Mutating a minibinder against a LexA family protein

The target is a LexA family protein from Pseudomonadaceae, possibly a single domain of it.

Target sequence: MLTQLPHLSLSQIPLPLQLCKLKAGFPSPALDYVEDRLTLNDVVKLDPRYCYLCQIDGDSMIDFGIHPGDVAVISRKEPARPGKIVVISIDGQNTLKLLSEDDHGPVLLAGNSAYKPIRPGDGEEWVFHGVLIACTRLF

Starting binder sequence: SDDKPSMQIGALIIVLILQAMVGGDPELIQQLREILQAGMEGDFDKVKEKLDKFLEDAIKKEPKYAEIFRQIKEGLDKSKSMSEFYDFVISLLS

In silico complex, binder last:
């Protein structure tokens, strides 16, 4: 006989996992980038064919609520569009950036004023490795 | 037999389920961090070892869920991969 978990519902379990999305319209460095908390029912739908984990080891995205030690969920299925936080390789170095666009084309922004915007340059190759869709921190 | 993304995602979900059951006990939470790290490294033997220790400690500290933890521990012992273990746990909780 399987023991029923007392008073647990998959749809109601609050998790330390936050859905990383921006409000419709324009990406902002506002600290409210993560609007929704996920439930366990949301998380069991993650598909390892398209998703993988990265551990955050830097402070370049702190303005979006992404801190060193966090574990990011990255999706290869989501299109890399302006307004999304992406995993990108620049000259073989992987990093997280907000993908944006202006009159001169794509630009990569940090969520930390100590980091300058990055534009395509001579000899640089941008390789996208997916879109950040969730971020978790265990307490 | 699992690929690395399956190990990572499975470990994350298992750790989040277990955290929901044990609350804020700092020693148990630290063990969950180590389990997640082992899963991110793709090492099911290490996940299995650390998870077995976690469940043993959790049974003592959280008697409200001890029977569920014992059932999870039995499923863990029989599992040869993260995918098998994940399917067992989700079935148990459904």
């Amino acid at each position: 006989m399987l023991t029923q978990l007392p008073h647990l519902s998959l749809s109601q379990i609050p998790l330390p996992l936050q859905l990383c999305k921006l409000k419709a319209g324009f990406p902002s460095p506002a600290l409210d980038y993560v609007e929704d908390r996920l439930t366990l029912n949301d998380v069991v739908k993650l598909d390892p064919r398209y998703c993988y984990l990265c551990q955050i080891d830097g402070d370049s995205m702190i303005d979006f609520g992404i801190h060193p030690g966090d574990v990011a969920v990255i999706s290869r299925k989501e299109p890399a569009r302006p307004g999304k936080i992406v995993v990108i390789s620049i000259d073989g170095q992987n990093t997280l950036k907000l993908l944006s666009e202006d009159d001169h084309g794509p630009v990569l922004l940090a969520g930390n004023s100590a980091y300058k915007p990055i534009r395509p340059g001579d000899g640089e190759e941008w390789v996208f490795h997916g879109v950040l869709i969730a971020c978790t921190r265990l307490f | 037999s699992d690929d690395k993304p399956s190990m990572q995602i499975g470990a994350l979900i298992i750790v989040l389920i277990l955290q929901a059951m044990v609350g804020g006990d700092p020693e148990l939470i630290q063990q969950l961090r180590e389990i997640l790290q082992a899963g991110m490294e793709g090492d099911f033997d290490k996940v299995k070892e650390k998870l077995d220790k976690f469940l043993e400690d959790a049974i003592k500290k959280e008697p409200k869920y001890a029977e569920i933890f014992r059932q999870i521990k039995e499923g863990l012992d029989k599992s040869k991969s993260m995918s098998e273990f994940y399917d067992f746990v989700i079935s148990l909780l459904s």

All structures and outcomes here are computed predictions, and no binding has been measured.

What happens when the binder's isoleucine 90 is changed to valine? The modelled interface stays about the same. Ile90, in helix 5, only grazes the target's Val44, so the shorter valine seems to give up little by losing that contact. The starting design remains the template, the best design so far, on which each step builds.

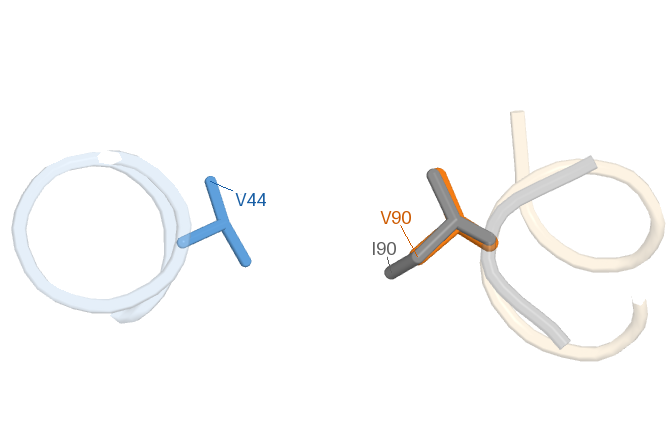
Isoleucine 90 to valine beside target Val44, with the old side chain gray, the new one orange and target residues blue. The close-ups each come from a single predicted structure, whose polar contacts are dashed; a bond that most other predictions lack is treated as absent in the text.

What does glutamine 8 to lysine do in helix 1? It is expected to hurt badly. Gln8 lies against the target's Leu53 and hydrogen bonds to its backbone, whereas the lysine variant cannot be placed reliably. A positive charge may be poorly suited to this nonpolar spot.

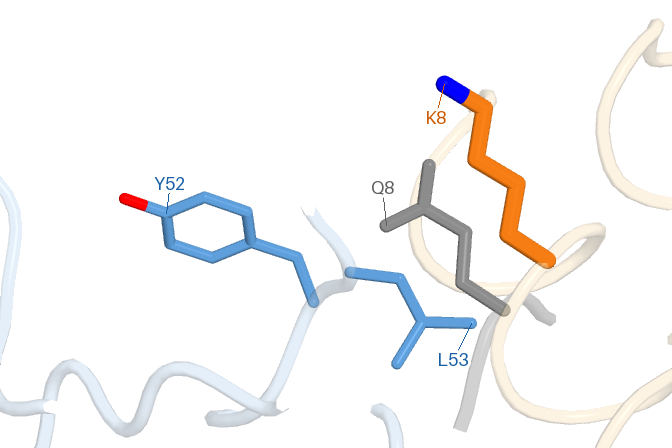
Glutamine 8 to lysine, with target Tyr52 and Leu53.

How does leucine 93 to serine fare in helix 5? The modelled interface deteriorates. Both side chains meet the target's Leu5, but small, polar serine probably offers it less hydrophobic surface. Elsewhere, binder Ile29 loses contact with target Leu138.

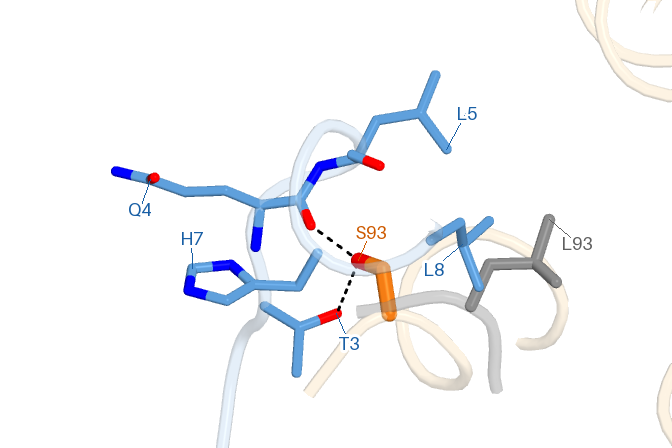
Leucine 93 to serine, near target Leu5, His7 and Leu8.

What if lysine 64 to glutamate accompanies isoleucine 90 to valine? The pair is computed to be strongly unfavorable, leaving no dependable binding pose. Valine alone makes little difference, which points to the charge reversal or the combination. The binder's Lys64 sits in a loop with no consistent target partner, so contacts do not explain the result.

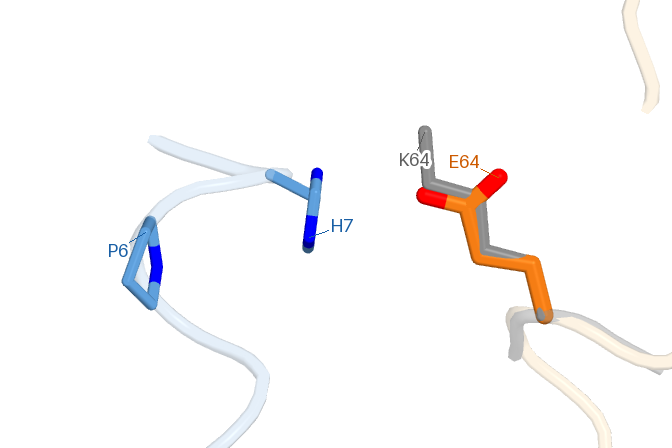
Lysine 64 to glutamate, with target Pro6 and His7.

What comes of glycine 24 to arginine with isoleucine 29 to valine? The modelled interface improves, and this design becomes the template. In a binder loop, Arg24 brushes the target's terminal Phe139, where glycine has no lasting contact. In helix 2, Val29 keeps isoleucine's packing against target Leu138 and Phe139. The pair may fit the end of the target chain better, though neither mutation can be credited alone.

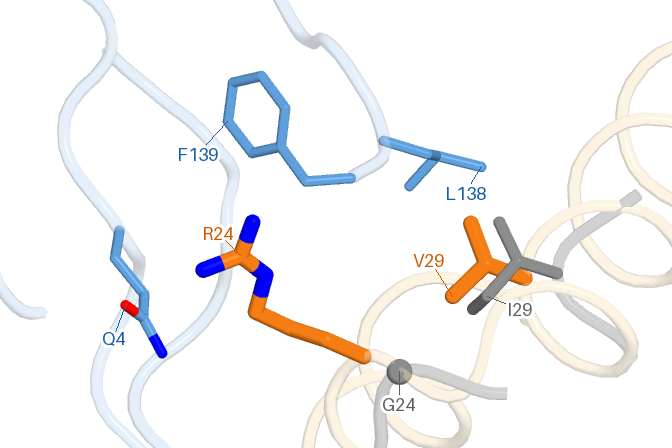
Glycine 24 to arginine and isoleucine 29 to valine, with target Leu138 and Phe139.

How does valine 15 to tryptophan affect the design? The variant is expected to be a much weaker binder. Val15, in helix 1, rests against the target's Leu138, while tryptophan yields no convincing pose. Its double ring is probably too bulky for the space.

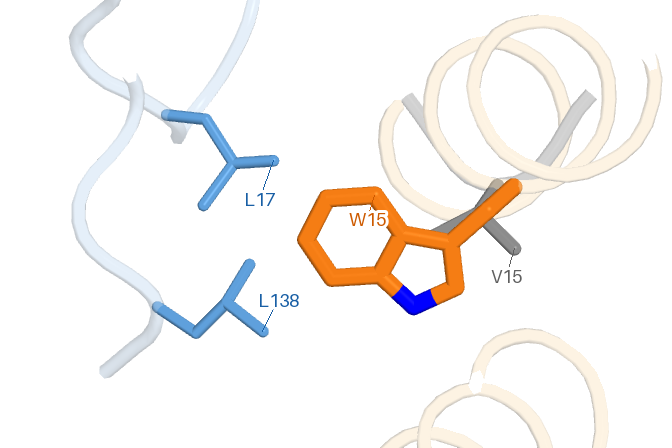
Valine 15 to tryptophan, with target Leu17 and Leu138.

What about alanine 20 to glycine in helix 1? The step is computed to be neutral, and the template stands. Alanine's packing on target Ile13 gives way to glancing contacts with Ile13 and Pro14. Binder Ile17, Met21 and Tyr65 gain contacts with target Leu10, Ile13 and Leu8, respectively, perhaps offsetting the missing methyl group.

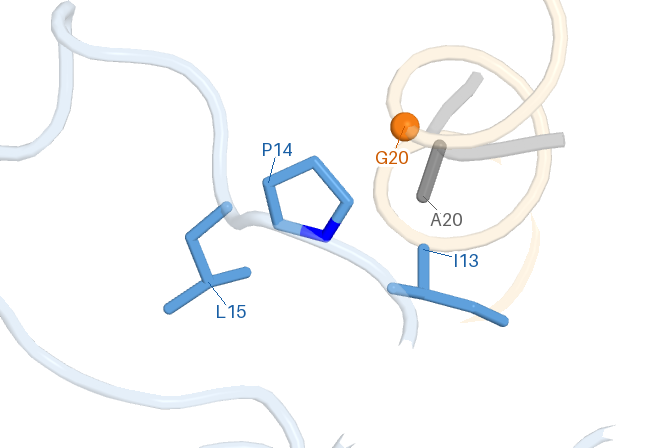
Alanine 20 to glycine, beside target Ile13, Pro14 and Leu15.

And glutamine 19 to lysine together with alanine 20 to glycine? This is expected to help, and both mutations enter the template. Lys19 keeps glutamine's hydrogen bond to the backbone of target Phe139 and adds packing against target Pro16. Gly20 again trades packing on target Ile13 for lighter contacts. Since glycine alone changes little, the gain probably involves lysine, whose long chain can pack while its tip donates a hydrogen bond.

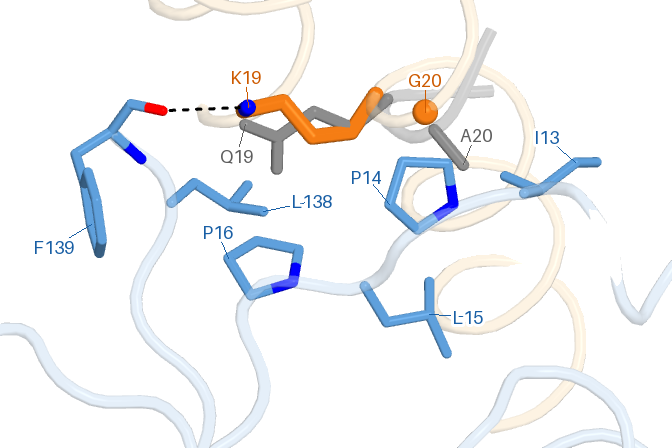
Glutamine 19 to lysine and alanine 20 to glycine, with target Ile13, Pro16 and Phe139.

What follows from isoleucine 17 to tyrosine plus glutamine 71 to tryptophan? A weaker binder is expected. In helix 1, Ile17 meets target Leu40, but Tyr17 lies against target Leu8 and Ile13 instead. In helix 4, Trp71 retains glutamine's contact with target Leu5. The binder shifts, perhaps to accommodate the larger rings, and new contacts with target Val43, Val44 and Pro48 apparently do not compensate.

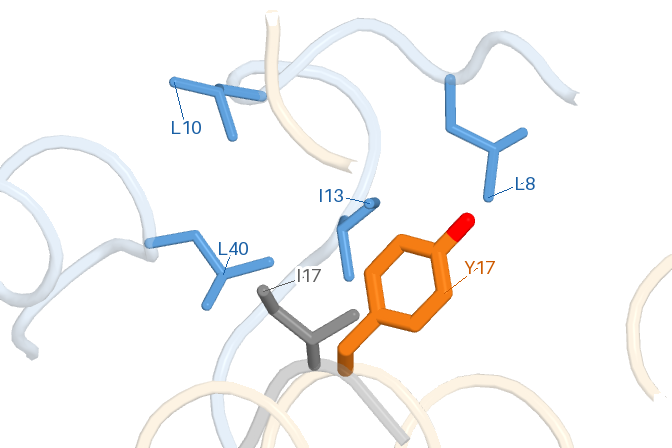
Isoleucine 17 to tyrosine, among target Leu8, Leu10, Ile13 and Leu40.

What is the effect of leucine 16 to lysine in helix 1? The modelled interface deteriorates sharply. Leu16 nestles against the target's Leu17 and Val43, and with lysine the binder's placement becomes uncertain. Burying a charge among these hydrophobic side chains is the likely cost.

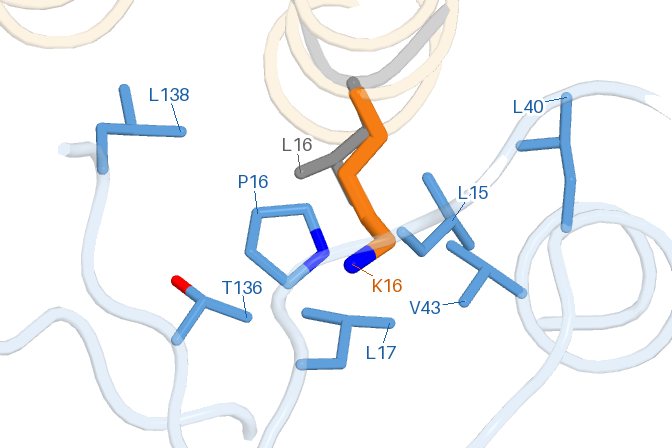
Leucine 16 to lysine, laid onto the earlier design's pose, with target Leu17, Leu40 and Val43.

How does tyrosine 86 to lysine play out in helix 5? It is computed to be favorable and joins the template. Tyr86 only skims target Val44, and Lys86 has no regular target partner. Meanwhile, binder Ile17 gains packing against target Leu10, and binder Ile90 against Val44. The benefit may be indirect, with removal of the ring letting other side chains settle closer.

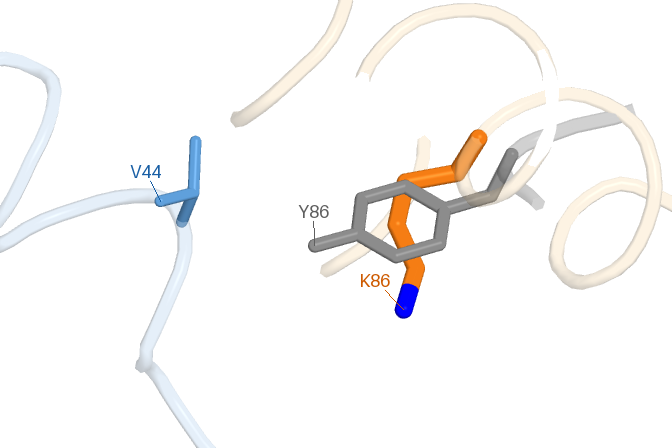
Tyrosine 86 to lysine, with target Val44.

What do serine 6 to aspartate and glutamine 8 to serine do together? The modelled interface is about as good as before, and neither is kept. In helix 1, Asp6 preserves the contact with target Pro48. Ser8 still meets target Leu53 but lacks the backbone hydrogen bond, and binder Met40 loses target Cys54. That bond thus seems dispensable here, suggesting that lysine's earlier penalty at position 8 comes from its charge or length.

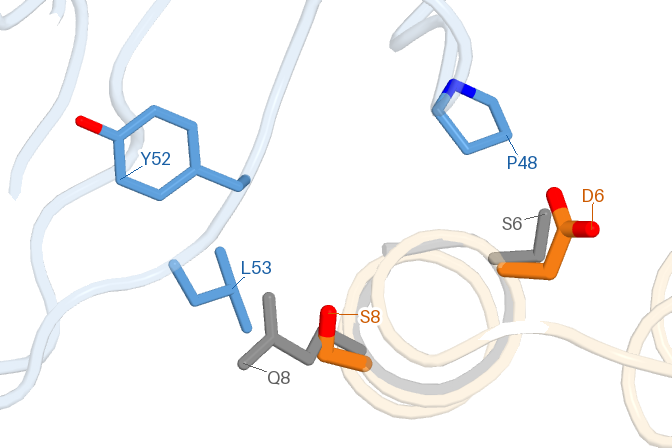
Serine 6 to aspartate and glutamine 8 to serine, with target Pro48, Tyr52 and Leu53.

What if valine 15 to alanine is paired with glycine 20 to serine? This step is expected to hurt. Ala15 hardly reaches the target's Leu138, which valine packs against, and Ser20 keeps a faint contact with target Ile13 while losing the one with Pro14. Thinner hydrophobic packing along helix 1 is a plausible cause, although the two effects cannot be separated.

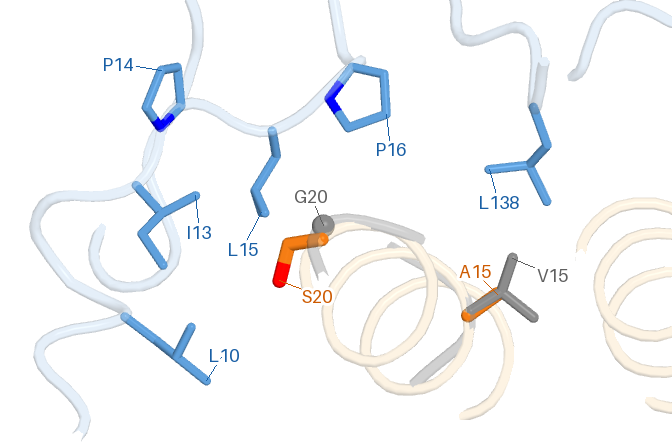
Valine 15 to alanine and glycine 20 to serine, with target Ile13, Pro14 and Leu138.

Where do arginine 24 to isoleucine and isoleucine 68 to glutamate lead? Predicted binding is essentially unchanged, so the template stays. Ile24 touches target Phe139 more lightly than arginine does. In helix 4, Glu68 keeps isoleucine's contact with target Leu8 and adds Leu5, while binder Leu16 gains target Leu15. Small gains and losses may cancel.

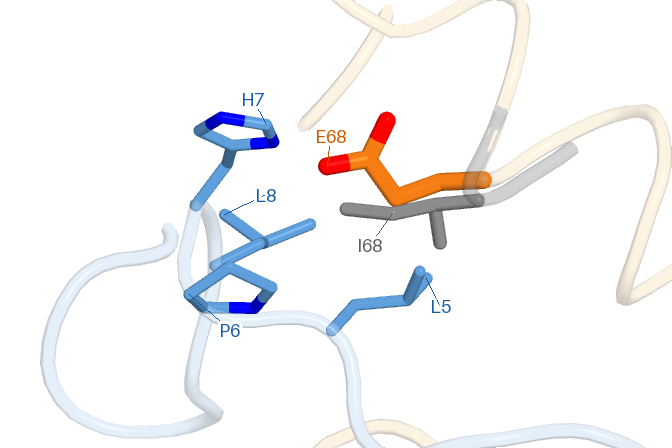
Isoleucine 68 to glutamate, near target Leu5 and Leu8.

How does the design respond to isoleucine 13 to tyrosine with isoleucine 90 to asparagine? It is expected to be a far weaker binder. Ile13, in helix 1, packs against target Val43 and Val44, and Ile90 now also rests on Val44. Tyr13 meets target Leu10 instead, and Asn90 finds no stable partner. The pose shifts, and binder Ile9, Leu16 and Ile17 lose contacts. Together the mutations appear to undo the fit around the two target valines.

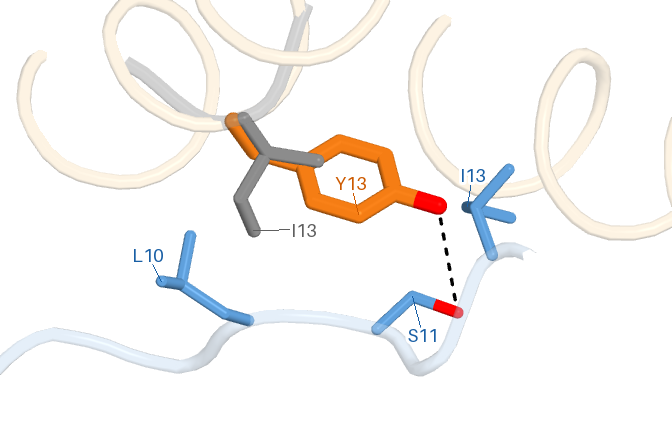
Isoleucine 13 to tyrosine, with the old binder laid onto the new pose, near target Leu10, Ser11 and Ile13.

What results from isoleucine 13 to glycine plus tyrosine 65 to glutamate? The modelled interface deteriorates greatly. Gly13 only grazes target Leu40 and Val43, giving up isoleucine's packing on Val43 and Val44. In a binder loop, Glu65 loses tyrosine's contact with target Leu8. Binder Ile9 and Arg24 also part from target Leu53 and Phe139, respectively. Lost hydrophobic surface at either mutated site could be responsible.

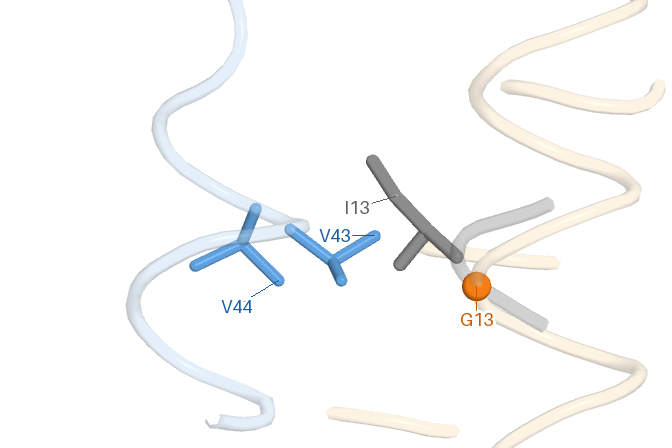
Isoleucine 13 to glycine, with target Val43 and Val44.

Which design is best overall? It is the template carrying glutamine 19 to lysine, alanine 20 to glycine, glycine 24 to arginine, isoleucine 29 to valine and tyrosine 86 to lysine. Its interface is confidently modelled, and it is expected to be a much stronger binder than the starting design.

Final binder sequence: SDDKPSMQIGALIIVLILKGMVGRDPELVQQLREILQAGMEGDFDKVKEKLDKFLEDAIKKEPKYAEIFRQIKEGLDKSKSMSEFKDFVISLLS

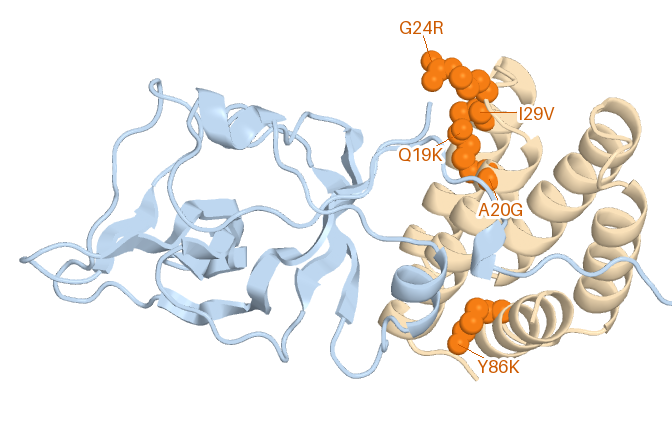
The whole final complex, with the target pale blue, the binder pale orange and side chains that differ from the start as orange spheres.

What does this target want from a binder? The predictions favor a helix 1 face of medium-sized aliphatic side chains. Binder Ile9 and Leu12 cover target Leu53, and binder Ile13, Leu16 and Ile17 cover the patch around target Leu40, Val43 and Val44. Binder Val15 fits against target Leu138. Alongside them, binder Leu36 and Met40 meet target Val71, and binder Tyr65 and Leu93 meet target Leu8.

Around the target's Leu138 and Phe139, the favored design combines packing from Arg24 and Val29 with long side chains, Lys19 and Arg33, that hydrogen bond to the target backbone. Lysine is preferred to tyrosine at binder position 86, while positions 6, 8, 24 and 68 tolerate some paired changes.

The predictions argue against lysine at binder positions 8 or 16, tryptophan at 15 and serine at 93. With less certainty, because the mutations come in pairs, they also disfavor tyrosine or glycine at 13, alanine at 15, tyrosine at 17 and glutamate at 64.